# A nanobody against a nitrogenase-associated protein

The surface this nanobody covers, on a nitrogenase-associated protein from Pseudomonadota, centres on one helix and takes in a neighbouring strand and loops. Every structure and outcome here is computed, so each is a prediction that no experiment has checked.

Target sequence: MATVHFWGKPGCQTNIRQQAILRAAGHELILHDLLHEAWSPQRLLDFFIDLPVEAWFNMNAPKVKSGEISPDLFDTSSALKAMIAEPILIRRPLIEIGTVRLAGFDAARLETLIGLNGKTVPDTCSASVAGHGGQAK

Starting nanobody: EVQLQASGGGLVQPGGSLRLSCAASGIIDSIDIMSWYRQAPGKQREVVATITSDGFIVYQDSVEGRFTISRDMAKNTVYLQMNSLKPEDTAVYFCNAQVLRRGFREYWGQGTQVTVSS

Here is the predicted structure of the unmutated complex.
């Protein structure tokens, strides 16, 4: 059992499924609204430190999908500045467990850290409902 | 305010079955998650089964294959069919609803006692 801080988007079905998996594994969730959190550059960087900058972005954000924003053209400073101005650009979910910070629902890492009982879902909010009945295992 | 009414508990023998119901009423905006929790004496409350608004279902490992969560969307009611009941399933069962679209809101029903003993 772990206490898991979870930053997601209200109404995102993928985030809702991820929360359900964490609770089913016996963990306590503290839910946060990613879009209205008072982010600072350092707080965001703590979640991203082990990822390349282009991986920090929500690829389903409207400006990213349209090509108005190209994640591969950002450096650390410009990415964090853009994300604070428009939190929809931040990759979801952000997860904090004690001193560990994760960006995205890294099921393999979470299984190792706290246990998920072998369950997983896609980590993007625009992912369709899992066509394979995504549970019961 | 959402109000949750759980019912269907009782006393059964090991191997028996019960069906719990949880009806939601009041200001029922878009409920995104409905769950069953249980709490045995001296233990922490634990999630048993969860169903999301898009039909995704997750069970606690100890009940998977024995319990089935389902819902009737027209009645805003969730059910827990409990088969092959064991003494360790003895607990107060609570239903829970979460609204996640505008902030995070959580609602609890009153518990219903399930007792499995010979």
């Amino acid at each position: 059992m772990a206490t898991v801080h979870f930053w997601g988007k209200p109404g995102c079905q993928t985030n809702i499924r991820q929360q359900a998996i964490l609770r089913a594994a016996g963990h306590e969730l503290i839910l946060h609204d990613l879009l209205h959190e008072a982010w600072s550059p350092q707080r965001l960087l703590d979640f991203f430190i082990d990822l390349p900058v282009e991986a920090w972005f929500n690829m389903n954000a409207p400006k990213v999908k349209s090509g108005e924003i190209s994640p591969d053209l950002f450096d650390t400073s410009s990415a964090l500045k853009a994300m604070i101005a428009e939190p929809i650009l931040i990759r979801r979910p952000l997860i904090e467990i004690g001193t560990v910070r994760l960006a995205g629902f890294d099921a393999a890492r979470l299984e190792t850290l706290i246990g998920l009982n072998g369950k997983t879902v896609p980590d993007t909010c625009s992912a369709s409902v899992a066509g394979h009945g995504g549970q019961a295992k | 305010e959402v109000q949750l009414q759980a019912s269907g508990g009782g006393l059964v023998q090991p191997g028996g079955s019960l069906r719990l119901s949880c009806a939601a009423s009041g200001i029922i905006d878009s409920i995104d998650i409905m769950s069953w929790y249980r709490q045995a004496p001296g233990k922490q409350r634990e999630v048993v089964a969860t169903i999301t608004s898009d039909g995704f279902i997750v069970y606690q490992d100890s009940v998977e294959g024995r319990f089935t969560i389902s819902r009737d969307m027209a009645k805003n009611t969730v059910y827990l069919q409990m088969n092959s009941l064991k003494p360790e399933d003895t607990a107060v069962y609570f239903c829970n609803a979460q609204v996640l679209r505008r902030g995070f809101r959580e609602y609890w029903g009153q518990g219903t006692q399930v007792t499995v003993s010979s």

Numbering runs sequentially along each chain, with no antibody scheme applied. The target helix presents Q13, I16, R17, A20, I21, R23 and A24. The nanobody's CDR1 and CDR2 lie against it, CDR3 reaches the target's P10–G11 loop and L31–D33 strand, and framework residues D61 and E64 form salt bridges with target K119.

Changes are always in the nanobody. Each mutant is compared with the parent, the best design so far.

## I to T at position 57 and E to Q at position 106

What happens to binding with these two changes? It likely goes down, and the parent stays.

Neither I57 in CDR2 nor E106 in CDR3 holds a steady contact with the target, yet the mutant has no reliable modelled pose. The contacts do not explain the loss.

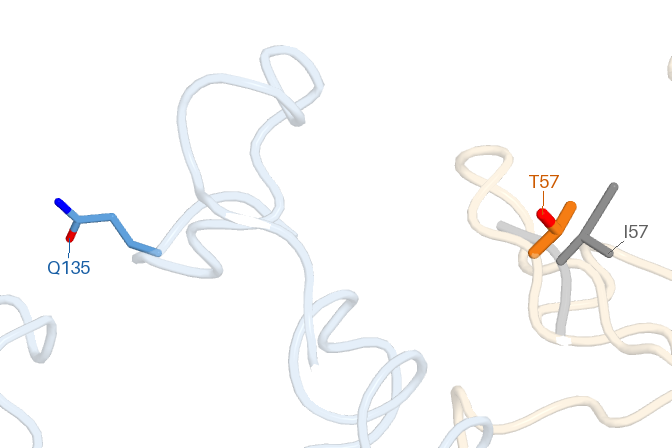
I to T at position 57 near target Q135, with the old side chain gray, the new one orange and target residues blue. Only one of the repeated predictions is pictured each time, with dashes for its possible hydrogen bonds; a bond that most other predictions lack is treated as absent in the text.

## I to T at position 57

Is this change alone predicted to improve on the parent? No, the two are roughly equal, and the parent stays.

Neither side chain engages the target steadily, though nanobody V47 loses target R23 and L100 loses target I16. The previous setback therefore seems to come from Q106 in that background, or from the pairing.

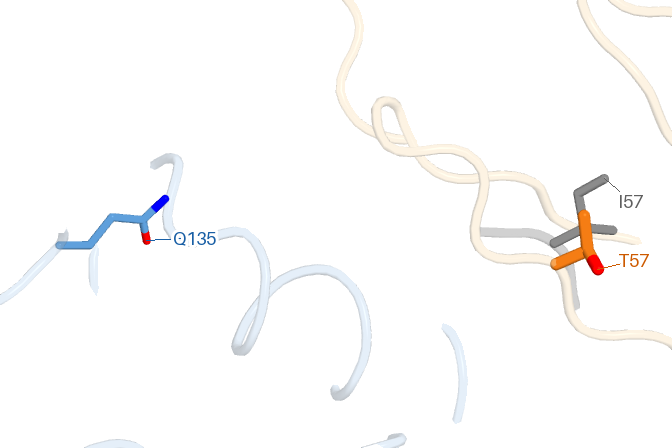
I to T at position 57, with target Q135.

## I to M at position 33 and I to T at position 57

What is the expected outcome of this pair? Binding probably improves, and both changes enter the parent.

In CDR1, M33 rests on target I16 as isoleucine did. T57 still makes no steady contact, and nanobody F104 loses target P10 and H32. Since T57 alone is neutral, methionine is the likelier cause. Its flexible chain may fit the helix better, though the contacts show no clear gain.

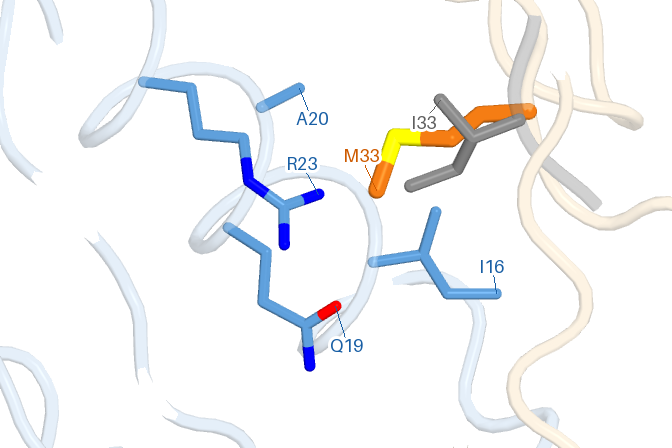
I to M at position 33, with target I16, Q19, A20 and R23.

## F to N at position 56 and T to I at position 57

How does this mutant compare with the parent? It probably underperforms by a wide margin and is dropped.

The parent's F56, in CDR2, lies against target R17, I21 and V121, while the mutant finds no dependable pose. Isoleucine and threonine at 57 were about equivalent earlier, so suspicion falls on replacing a broad hydrophobic ring with a small polar amide.

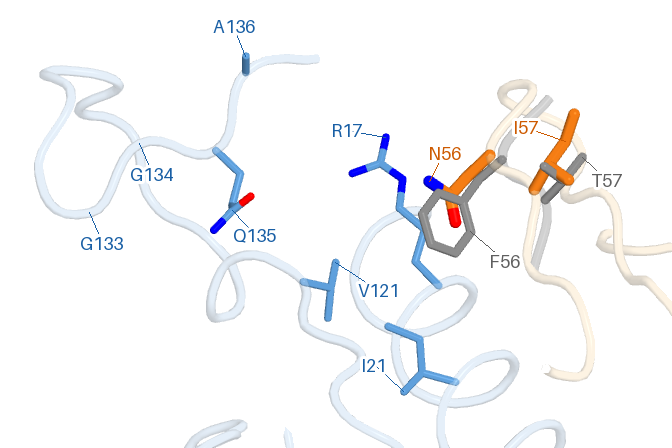
F to N at position 56 and T to I at position 57, with target residues including R17, I21 and V121.

## D to V at position 54 and T to S at position 57

How would you characterise the effect of these changes? It is strongly unfavourable: predicted binding suffers, and neither is kept.

D54 in CDR2 touches target Q13 and forms a salt bridge with target R17, while T57 has no steady partner. The mutant cannot be placed with confidence. Valine cannot pair with arginine, which is a plausible cause, although S57 is not tested separately.

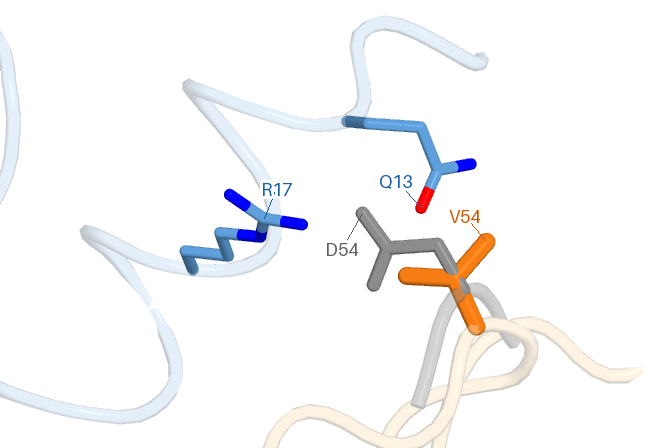
D to V at position 54, with target Q13 and R17.

## L to I at position 100

What is your call: keep, cut or indifferent? Keep, because predicted binding improves, making this the new parent.

This CDR3 side chain trades contact with target I16 for target L31, and nanobody F104 gains target H32 and D33. Branching closer to the backbone may help settle the loop against the strand.

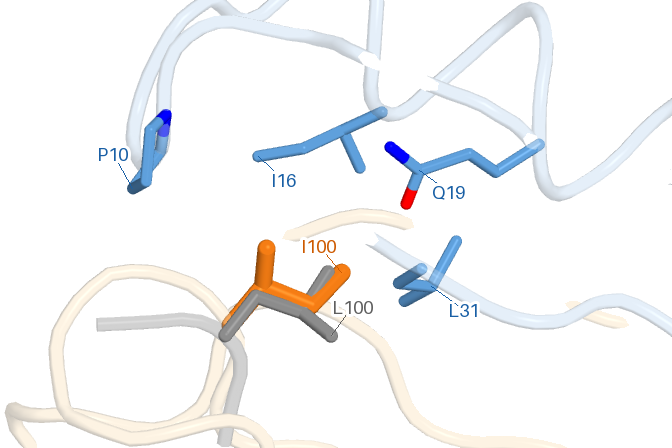
L to I at position 100, with target P10, I16, Q19 and L31.

## D to I at position 32 and R to L at position 101

What happens to binding in this mutant? It likely stays put, and so does the parent.

In CDR1, I32 meets target I16 just as aspartate did. In CDR3, L101 gives up arginine's contact with target G11. Nanobody M33 gains target A20 and Q98 gains target L31, while T50, V58 and I100 lose target A20, I21 and L31 respectively. These gains and losses may cancel.

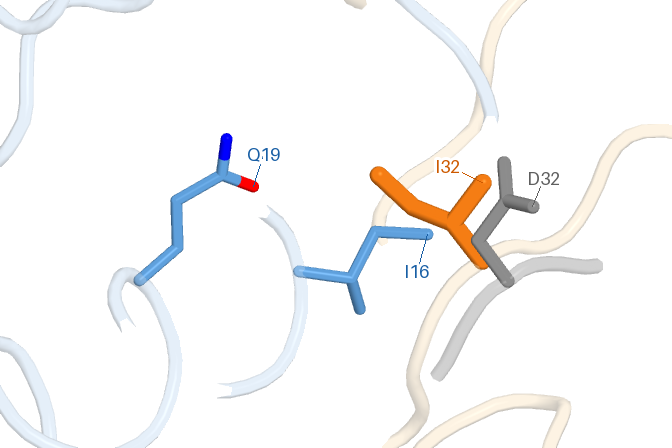
D to I at position 32, with target I16 and Q19.

## I to V at position 28

Is this mutant predicted to be an improvement? No, it is about level with the parent and is not carried forward.

Neither residue at this CDR1 position contacts the target steadily, so removing one carbon plausibly matters little. Nanobody V58 loses target I21 at no evident cost.

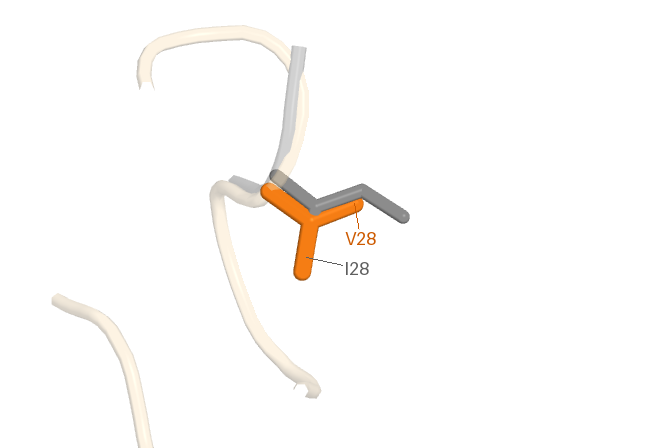
I to V at position 28, with no target residue close enough to draw.

## T to D at position 52 and F to M at position 56

What outcome is expected here? Binding is probably much diminished, and the parent stands.

In the parent, CDR2's T52 rests on target I16, and F56 on target R17, I21, V121 and Q135. The mutant has no trustworthy pose. Aspartate would put a charge beside a hydrophobic side chain, and methionine lacks the ring's flat face. Either could be responsible.

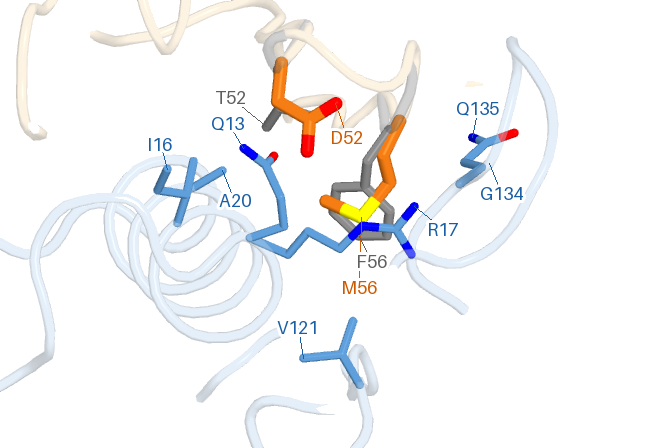
T to D at position 52 and F to M at position 56, laid onto the parent's pose, with target residues including I16, R17 and V121.

## I to D at position 100 and E to Q at position 106

How does this pair measure up against the parent? It probably outperforms it by a large margin, and both changes are carried forward.

Where I100 touched target L31, D100 lies against target P10 and G11 and hydrogen-bonds to the G11 backbone. Q106 grazes target R23, where glutamate had no steady contact. Nanobody Q98 gains a hydrogen bond to target Q19, and V58 loses target I21.

Aspartate is a good acceptor for exposed backbone NH groups, so it may anchor CDR3 on this loop. The two changes arrive together, however, and their shares cannot be separated.

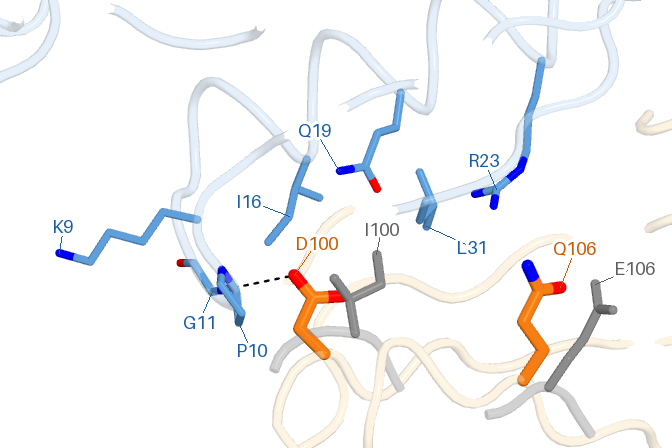
I to D at position 100 and E to Q at position 106, with target residues including P10, G11, Q19 and R23.

## T to F at position 50 and F to V at position 56

What effect do these changes have? A very unfavourable one: modelled binding falls sharply, and both are discarded.

In CDR2, F50 extends threonine's contact with target A20 to R23 and A24. V56 keeps target R17 but loses phenylalanine's hold on I21 and P122. Nanobody V58 picks up target I21, and V47 loses target R23. Valine may be too small for its site, or the new ring may crowd the helix.

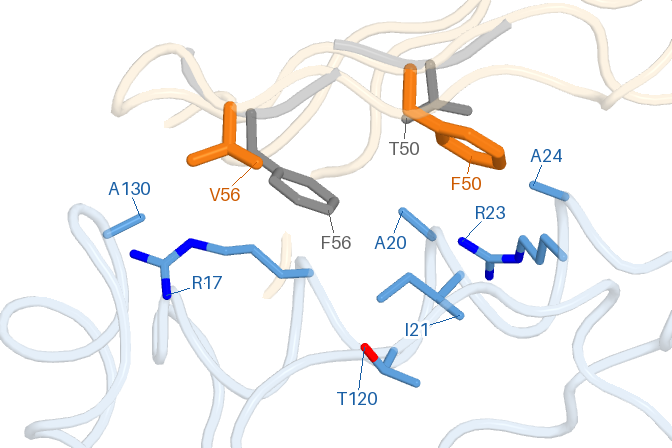
T to F at position 50 and F to V at position 56, with target residues including R17, A20, I21, R23 and A24.

## F to P at position 104

Would you keep this change, cut it, or call it indifferent? Cut it, because predicted binding worsens.

F104 in CDR3 spans target P10, L31, H32 and D33, whereas proline reaches only L31. Nanobody D100 loses its hydrogen bond to target G11, V47 and T50 lose helix contacts, and F56 gains target A136. Proline covers less surface and constrains the backbone, which may unsettle CDR3.

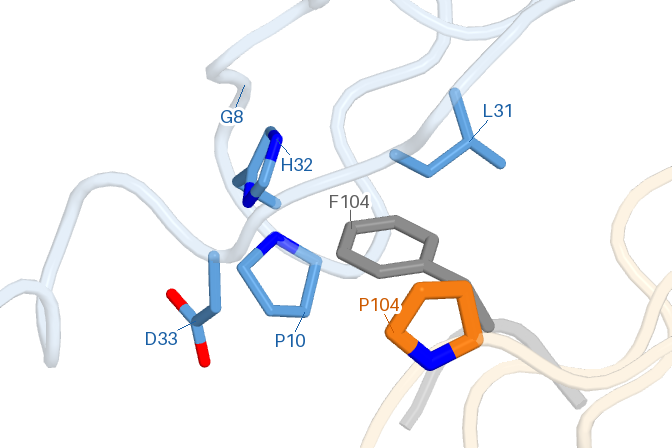
F to P at position 104, with target G8, P10, L31, H32 and D33.

## M to Y at position 33 and F to S at position 56

What happens to binding with this combination? It likely drops steeply, and the parent is retained.

The parent's M33 lies on target I16 and Q19, and F56 on target R17, I21 and P122. No reliable pose emerges for the mutant. Serine removes most of the packing surface at 56, and tyrosine may be too bulky at 33, but neither is tested alone.

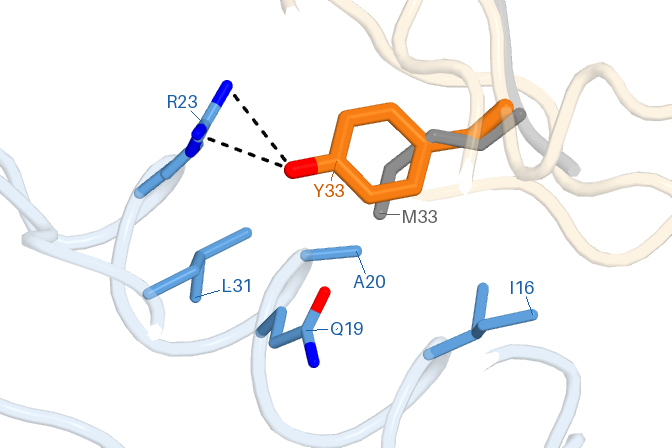
M to Y at position 33, with target I16, Q19, A20, R23 and L31.

## T to F at position 52 and D to G at position 54

Is this pair predicted to improve on the parent? No, it is a large step backward and is set aside.

The parent's T52 touches target I16, and D54 engages target Q13 and R17. The mutant's placement is uncertain. Glycine, like valine earlier, cannot form the R17 salt bridge, and a ring at 52 may also crowd the helix.

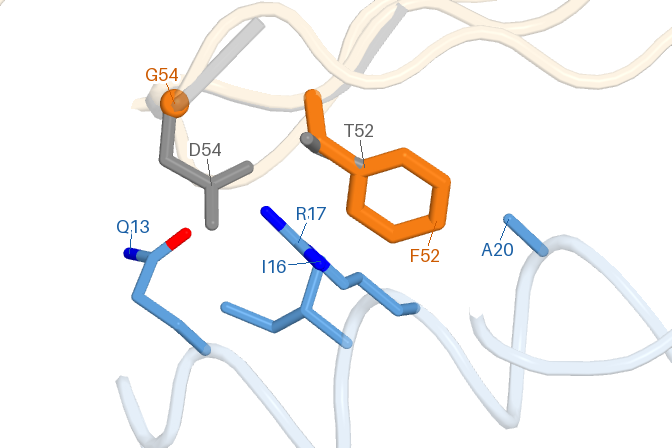
T to F at position 52 and D to G at position 54, laid onto the parent's pose, with target Q13, I16, R17 and A20.

## F to Y at position 104

What is the expected outcome of this change? Binding is probably unchanged, and the parent keeps its phenylalanine.

Tyrosine still covers target P10, L31 and H32, though not D33. Nanobody V47 loses target R23 and T50 loses target A20. Set beside proline, this suggests that the aromatic ring does the work and the hydroxyl adds little.

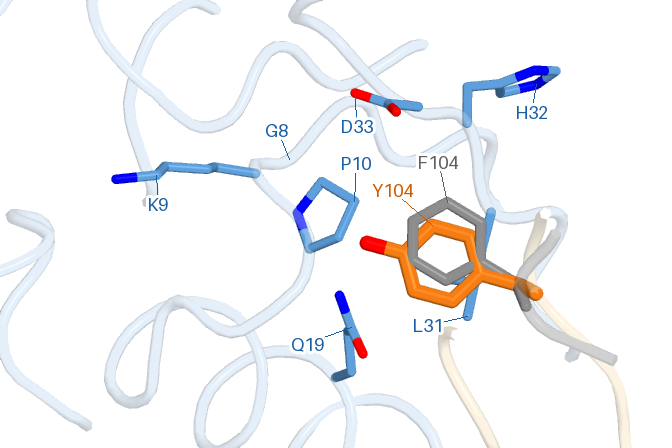
F to Y at position 104, with target residues including P10, L31, H32 and D33.

## F to D at position 56 and F to K at position 104

How does this mutant fare against the parent? It probably falls far short, and neither change is kept.

D56 forms a salt bridge with target R17 but gives up target I21 and P122. K104 holds none of the ring's contacts with the target's loop and strand. Nanobody D100 loses its hydrogen bond to target G11, V58 trades target A24 for I21, and R102 gains target H36. A new charge pair apparently cannot make up for losing both rings.

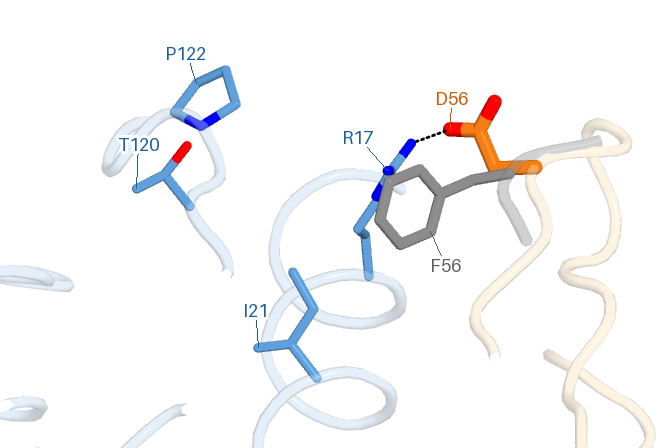
F to D at position 56, with target R17, I21, T120 and P122.

## What this target wants from a binder

The best design carries I to M at position 33, I to T at position 57, L to D at position 100 and E to Q at position 106. It has a confidently modelled interface and is predicted to bind far better than the start.

Its sequence: EVQLQASGGGLVQPGGSLRLSCAASGIIDSIDMMSWYRQAPGKQREVVATITSDGFTVYQDSVEGRFTISRDMAKNTVYLQMNSLKPEDTAVYFCNAQVDRRGFRQYWGQGTQVTVSS

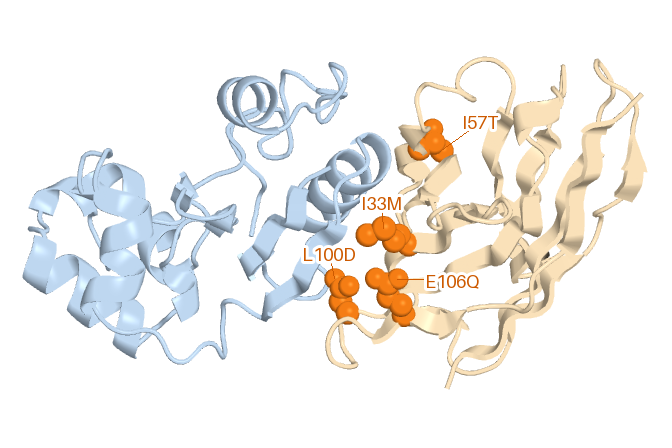
The final complex, with the target pale blue, the nanobody pale orange and the side chains that differ from the start as orange spheres.

Along the target helix, the predictions favor a flexible hydrophobic methionine at nanobody position 33 against I16 and Q19, an aspartate at 54 paired with R17, and a phenylalanine at 56 over R17 and I21. Every mutant that replaces D54 or F56 fares far worse, though each also carries a second change. The same caveat applies to keeping the small threonines at 50 and 52.

In CDR3, the predictions favor an aromatic ring at 104 across target P10, L31 and H32, and an aspartate at 100 bonded to the target's G11 backbone, here accompanied by Q106. Nanobody Q98 hydrogen-bonds to target Q19 and R23, S53 does so to target Q13, and D61 and E64 pair with target K119, but none of these positions is varied.

Positions 28 and 57 appear to tolerate the modest swaps tested alone. The predictions argue against losing the acid at 54, shrinking or charging the rings at 56 and 104, and, less certainly, adding bulk at 33, 50 or 52.